Target, an RsbT co-antagonist protein RsbRD N-terminal domain-containing protein from Archangiaceae (possibly a single domain of it): MESLADMMETGQEQLFHEWRERVQRRHAPSPLSEPELADHIPDFLRQVIAALRREEEGVEPKTHRVGPLGWEHGEQRFLIGFTLSNIVREYGVLHDCIFELVENRGHGLVRLEEARILAQCFTRAIAEAVAHYLRMRERELQGGEAAPPVS

Starting design, a 71-residue minibinder: MDKEEKLKSFMKEIFKEMLKYILKTLGIDEEDVDKILKKFEKKISNKPPKDFFEFFFEALIKIVEKYFKKK

The site is a helical face of the target. The binder's first helix runs along target Leu112, Arg116, Ala119, Thr123, Ile126, Ala127 and Val130. Its third helix covers an adjoining strip that includes target Leu84, Val88, Arg89, Tyr91, Gly92 and His95. The starting interface is mostly nonpolar packing, with a salt bridge from binder Glu65 to target Arg89.

All structures and binding outcomes here come from computation, not measurement. Each trial changes the incumbent, the best binder so far, and is compared with it.

## Trial 1: positions 14, 21 and 53

The binder takes proline in place of Ile14 and leucine in place of both Tyr21 and Phe53. Predicted binding is weaker. Originally, Ile14 rests on target Arg116, Tyr21 on target Thr123 and Ala127, and Phe53 on target His95, Ala119 and Phe122. The variant cannot be placed reliably. Proline may disrupt the first helix, but its effect cannot be separated from the loss of the rings.

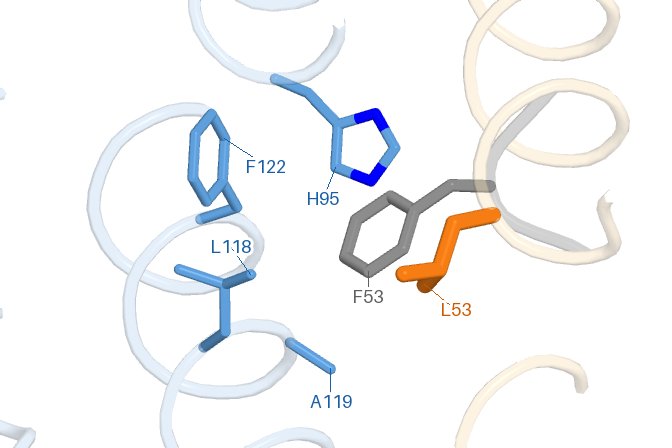
Leucine in place of Phe53, overlaid on the earlier pose near target His95, Ala119 and Phe122, with the old side chain gray, the new one orange and target residues blue. The close-ups each come from a single predicted structure, whose polar contacts are dashed; the text goes by what most predictions agree on, which may be fewer bonds.

## Trial 2: positions 10, 22 and 26

With valine in place of Phe10, tyrosine in place of Ile22 and serine in place of Leu26, the design is expected to be a weaker binder. In the incumbent, Phe10 meets target Leu112 and Arg116, Ile22 meets target Ile126 and Ala127, and Leu26 meets target Val130. No dependable pose emerges, perhaps because side chains change size all along the first helix's contact face.

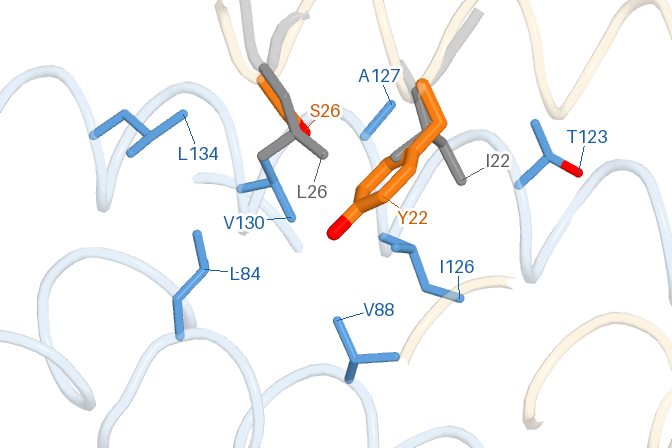
Tyrosine in place of Ile22 and serine in place of Leu26, overlaid on the earlier pose near target Ile126, Ala127 and Val130.

## Trial 3: position 26

Glutamine in place of Leu26, on its own, weakens predicted binding and leaves the pose uncertain. The leucine lies against target Val130, and a polar amide is probably a poor partner for that hydrocarbon surface. The same reasoning could apply to the earlier serine.

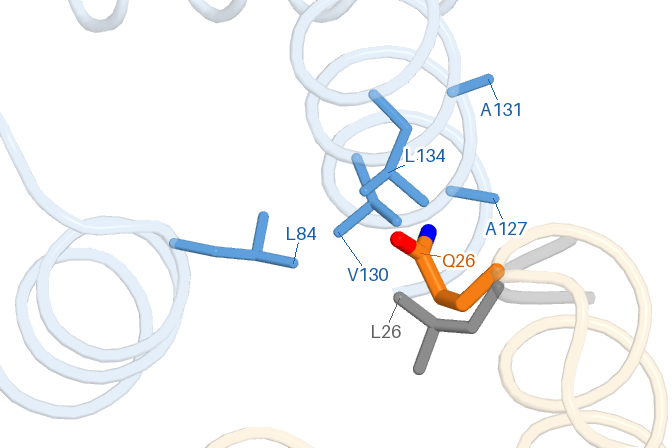
Glutamine in place of Leu26, overlaid on the earlier pose near target Val130, Ala131 and Leu134.

## Trial 4: positions 10, 26 and 64

This trial puts glutamine in place of both Phe10 and Leu26, and proline in place of Val64. Predicted binding is weaker, with no trustworthy pose. The change at 26 is already unfavorable alone. Proline may add to the cost by distorting the third helix where Val64 touches target Leu84.

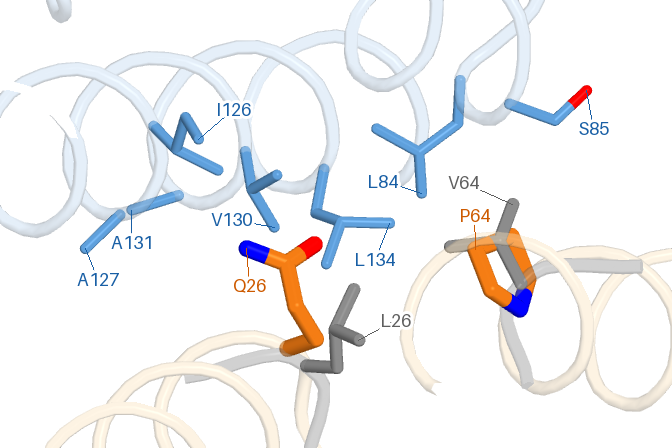
Glutamine in place of Leu26 and proline in place of Val64, overlaid on the earlier pose near target Leu84 and Val130.

## Trial 5: position 68

Glutamine in place of Phe68 leaves predicted binding about the same, and the change is not kept. The phenylalanine leans on target Leu134, whereas the glutamine settles against target Leu84. One contact may make up for the other near the end of the third helix.

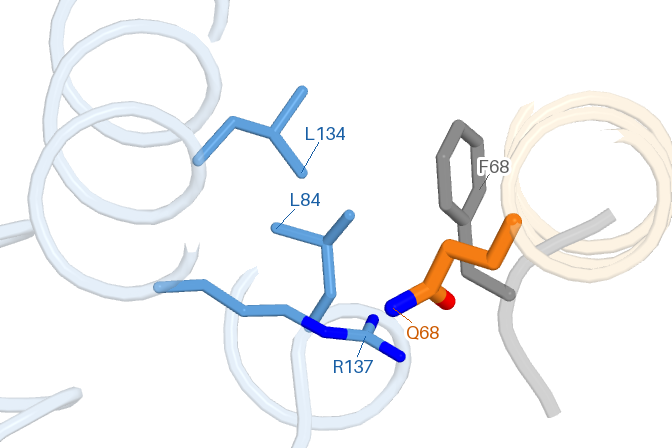
Glutamine in place of Phe68, with target Leu84, Leu134 and Arg137.

## Trial 6: positions 18 and 68

With glutamine in place of Met18 and lysine in place of Phe68, predicted binding is essentially unchanged, so the incumbent stays. Binder residue 18 keeps target Thr123 but loses target Ala119, and the lysine sits near the like charge of target Arg137.

The binder also shifts. Its Leu7 and Met11 reach target Arg116 and its Phe15 reaches target Ala119, while its Phe10, Ile14 and Ile22 part from target Leu112, Arg116 and Ile126, respectively. Gains and losses may roughly cancel.

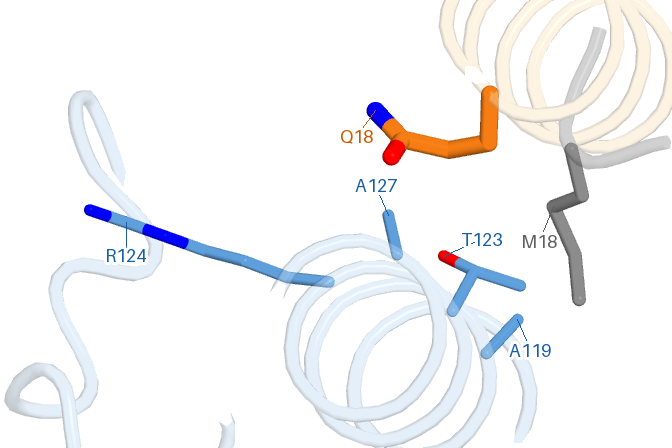
Glutamine in place of Met18, with target Ala119 and Thr123.

## Trial 7: positions 10, 11 and 60

Tryptophan in place of Phe10, glutamine in place of Met11 and arginine in place of Leu60 together give weaker predicted binding. The incumbent's Phe10 and Met11 cover target Leu112, and its Leu60 covers target Val88. Added bulk, polarity or charge could each upset this nonpolar packing, but the variant's placement is too uncertain to interpret.

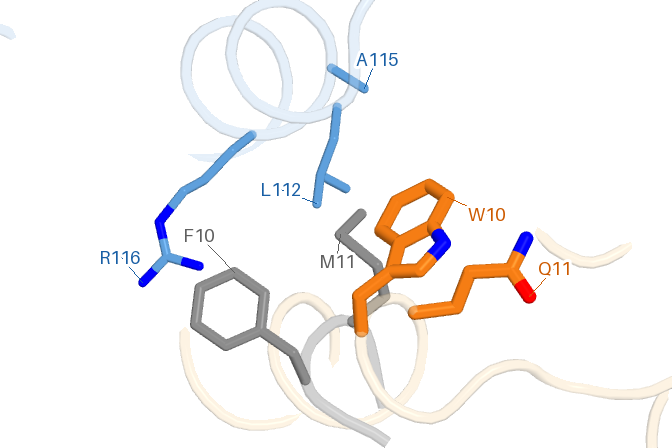
Tryptophan in place of Phe10 and glutamine in place of Met11, with target Leu112, Ala115 and Arg116.

## Trial 8: positions 64 and 70

A design with glutamate in place of Val64 and tyrosine in place of Lys70 is expected to be a weaker binder. Binder Val64 contacts target Leu84, while Lys70, in a binder loop, has no lasting contact. A charge against leucine is the likelier problem, though there is no reliable pose and neither change is isolated.

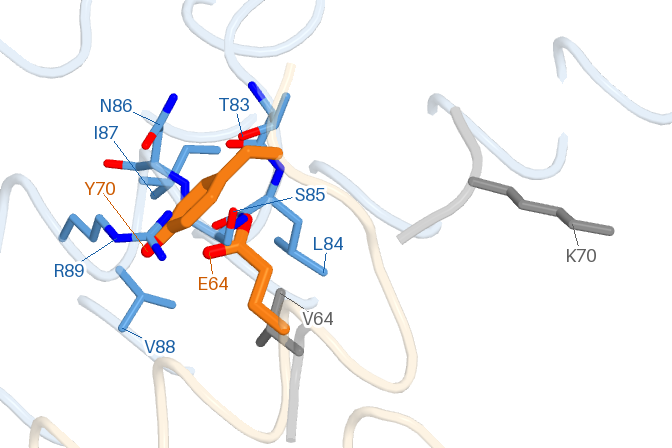
Glutamate in place of Val64 and tyrosine in place of Lys70, overlaid on the earlier pose near target Leu84, Ser85 and Val88.

## Trial 9: position 57

With tyrosine in place of Phe57, predicted binding is far stronger, and this design becomes the incumbent. The ring still lies over target Gly92, His95 and Ile126, though it loses touch with target Tyr91, and it gains a hydrogen bond to target His95. Glycine has no side chain and so leaves room for a flat ring. The added hydroxyl probably helps by finding a polar partner while most of the packing survives.

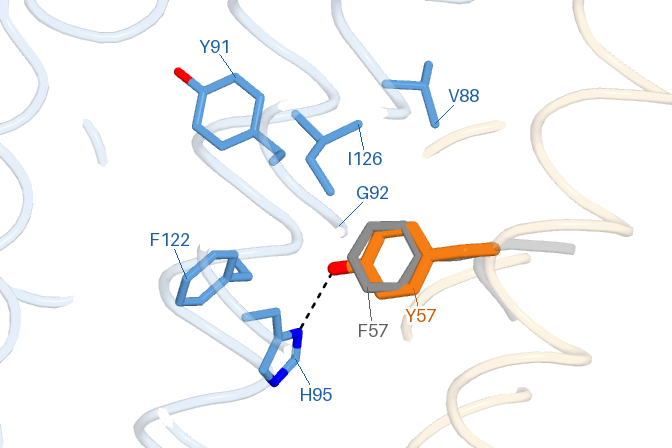
Tyrosine in place of Phe57, with target Tyr91, Gly92, His95 and Ile126.

## Trial 10: position 60

Phenylalanine in place of Leu60 makes predicted binding far weaker. The leucine touches target Val88, and the ring keeps that contact while also reaching target Ile126 and Val130. These contacts do not explain the loss, although crowding is one possibility.

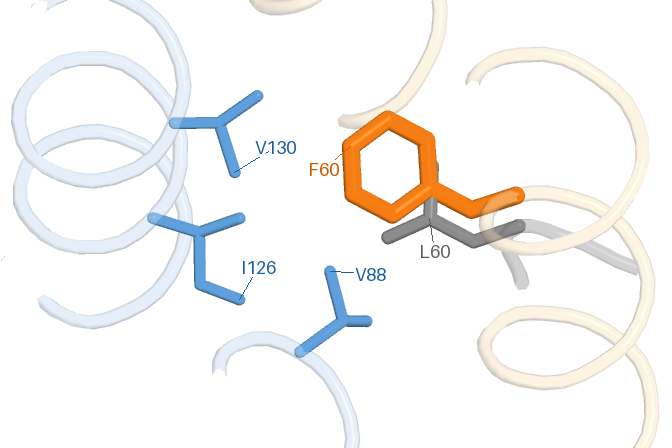
Phenylalanine in place of Leu60, with target Val88, Ile126 and Val130.

## Trial 11: positions 10, 65 and 69

The changes are tyrosine in place of Phe10, histidine in place of Glu65 and tryptophan in place of Lys69. The result is expected to be a much weaker binder. The incumbent's Glu65 forms a salt bridge with target Arg89, and both touches and hydrogen-bonds to target Ser85. Histidine holds none of this, a plausible but unisolated cause.

Elsewhere in the binder, residue 10 stays on target Leu112, residue 69 loses a glancing contact with target Arg137, and Phe53 picks up target Phe99.

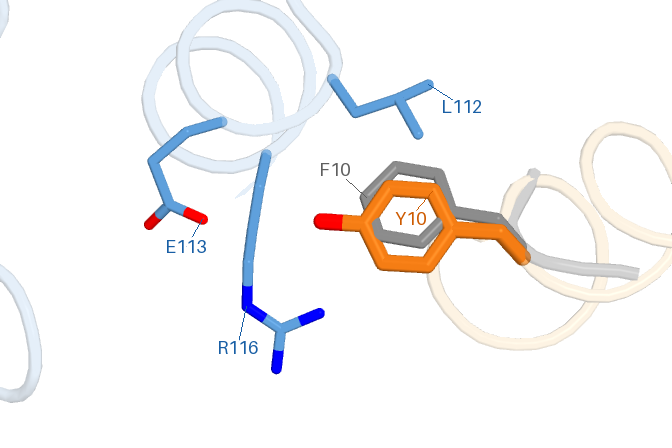
Tyrosine in place of Phe10, with target Leu112, Glu113 and Arg116.

## Trial 12: position 57

Predicted binding is far weaker with tryptophan in place of Tyr57. The larger ring moves to target Val88, giving up the tyrosine's packing and its hydrogen bond to target His95. The pose moves too, separating binder Ile14 from target Arg116 and binder Leu26 from target Ala131. Tryptophan apparently does not fit the space over target Gly92.

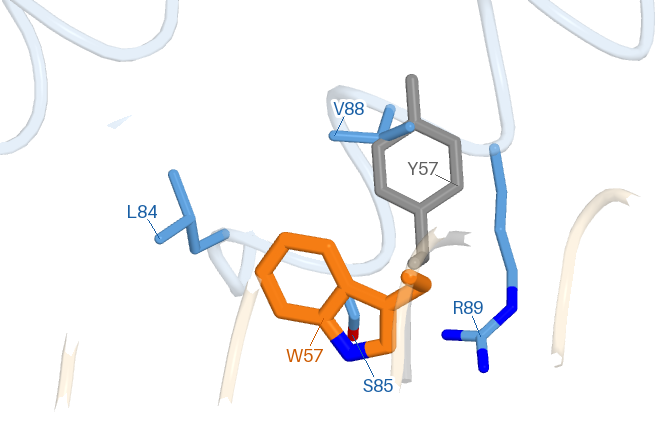
Tryptophan in place of Tyr57, near target Val88 and Arg89, with the old binder overlaid on the new pose.

## Trial 13: position 18

Glutamine in place of Met18, this time alone, yields weaker predicted binding. Methionine spans target Ala119 and Thr123. Glutamine keeps the threonine contact and adds a hydrogen bond there, but leaves the alanine. For this side chain, the bond may not repay the lost packing and the cost of taking an amide out of water.

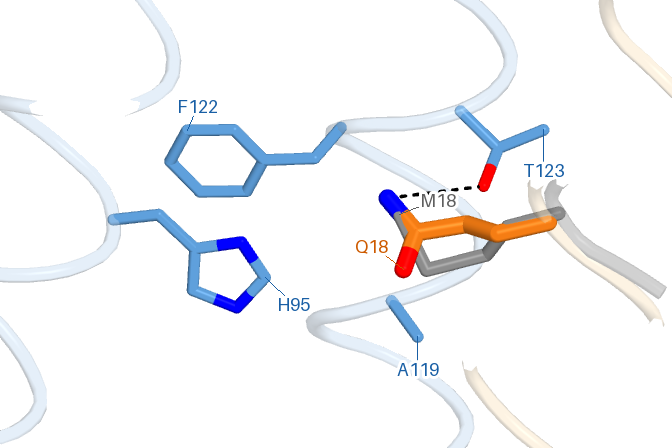
Glutamine in place of Met18, with target Ala119, Phe122 and Thr123.

## Trial 14: positions 53 and 61

With arginine in place of Phe53 and valine in place of Ile61, the design is expected to be a stronger binder. Both changes join Tyr57 in the incumbent. Just before the change, Phe53 lies against target His95 and Asp96. Arginine keeps the histidine contact, reaches target Phe99 and forms a salt bridge with the aspartate.

Valine touches target Val88 and Arg89 as isoleucine does, and binder Tyr57 gains contact with target Tyr91. The charge pair is an appealing explanation, but the valine may contribute too.

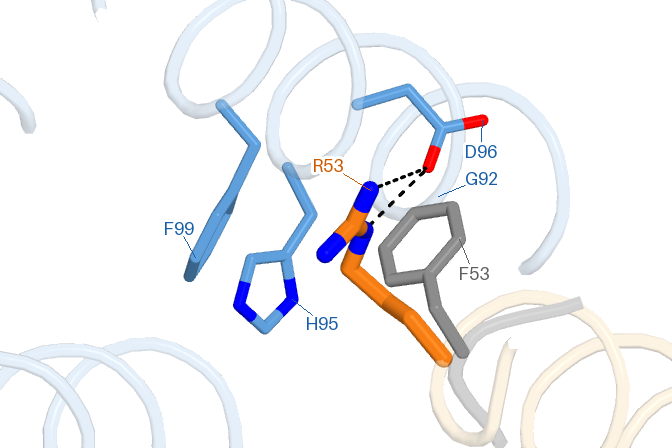
Arginine in place of Phe53, with target His95, Asp96 and Phe99.

## Trial 15: positions 57 and 68

Valine in place of Tyr57 comes with leucine in place of Phe68, and predicted binding is much weaker. Valine cannot make tyrosine's hydrogen bond to target His95 and sits on target Val88 and Arg89 instead. The incumbent's Phe68 contacts target Leu84 and Leu134 and has a backbone hydrogen bond to target Arg137, whereas leucine only grazes the latter two.

As the binder shifts, its Phe10, Met18 and Arg53 lose contacts, while its Ile14 and Leu26 gain others and its Glu54 pairs with target Arg89. Losing the tyrosine probably matters most, given trial 12 and the earlier tolerance at 68.

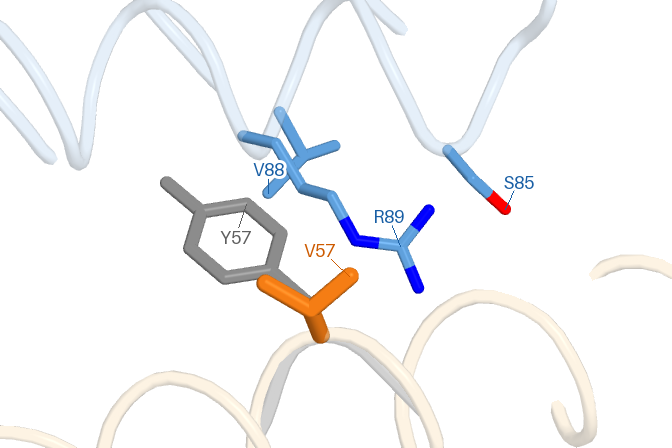
Valine in place of Tyr57, near target Val88 and Arg89, with the old binder overlaid on the new pose.

## Trial 16: positions 18, 51 and 69

The binder receives asparagine in place of Met18, glutamate in place of Asp51 and leucine in place of Lys69. Predicted binding is stronger, and all three pass into the incumbent. Like glutamine in trial 13, asparagine leaves target Ala119 and hydrogen-bonds to target Thr123, so that bond alone cannot explain the gain. The shorter amide may fit with less strain. Binder residues 51 and 69 may also act indirectly, though neither holds a target contact before or after.

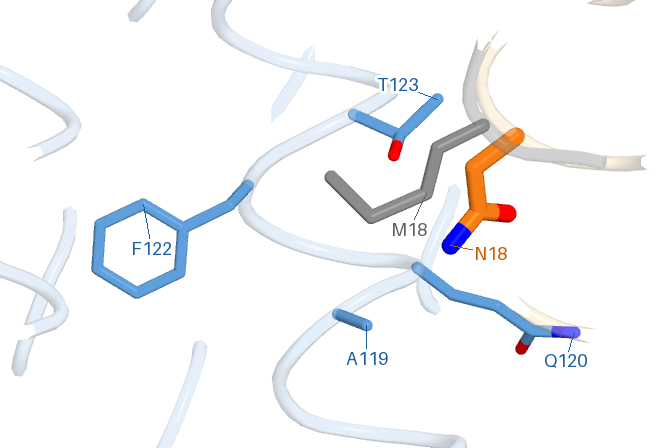
Asparagine in place of Met18, with target Ala119, Gln120 and Thr123.

## Trial 17: positions 10 and 20

Lysine in place of Phe10 and glutamate in place of Lys20 leave predicted binding about level, and neither is kept. Binder residue 10 still touches target Leu112, presumably through lysine's hydrocarbon stem. Binder residue 20 has no persistent contact in either form.

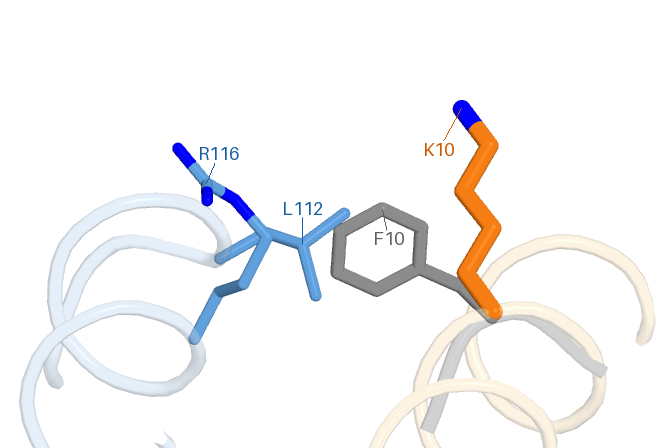
Lysine in place of Phe10, with target Leu112 and Arg116.

## The best design and what the target wants

The design from trial 16 is the best overall: MDKEEKLKSFMKEIFKENLKYILKTLGIDEEDVDKILKKFEKKISNKPPKEFREFFYEALVKIVEKYFLKK

It differs from the start by Asn18, Glu51, Arg53, Tyr57, Val61 and Leu69. Its predicted binding is far stronger than the starting design's, and its interface is modelled with confidence.

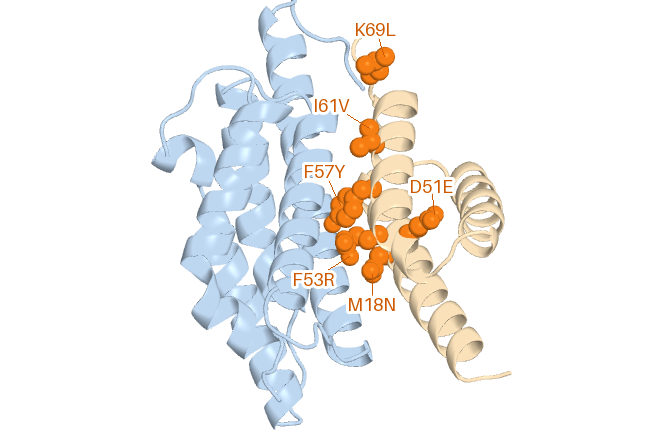
The whole final complex, with the target pale blue, the binder pale orange and side chains that differ from the start as orange spheres.

The predictions most clearly favor tyrosine at binder position 57, lying over target Gly92 and hydrogen-bonding to target His95. Around it, they favor complementary charges: binder Arg53 for target Asp96, and binder Glu65 for target Arg89. Opposite target Thr123, the best design has asparagine at 18, whereas glutamine alone is unfavorable. Support for Arg53, Glu65 and Asn18 comes only from combined changes.

The predictions also favor keeping aliphatic side chains on the nonpolar patches: binder Ile22 on target Ile126, Leu26 on target Val130, Leu60 and Val61 on target Val88, and Val64 on target Leu84. Binder positions 10 and 68 appear more tolerant. The changes to avoid, on these predictions, are a polar residue at 26, phenylalanine at 60 and tryptophan at 57, and probably also valine at 57, charges at 60 or 64, and proline within either contact helix.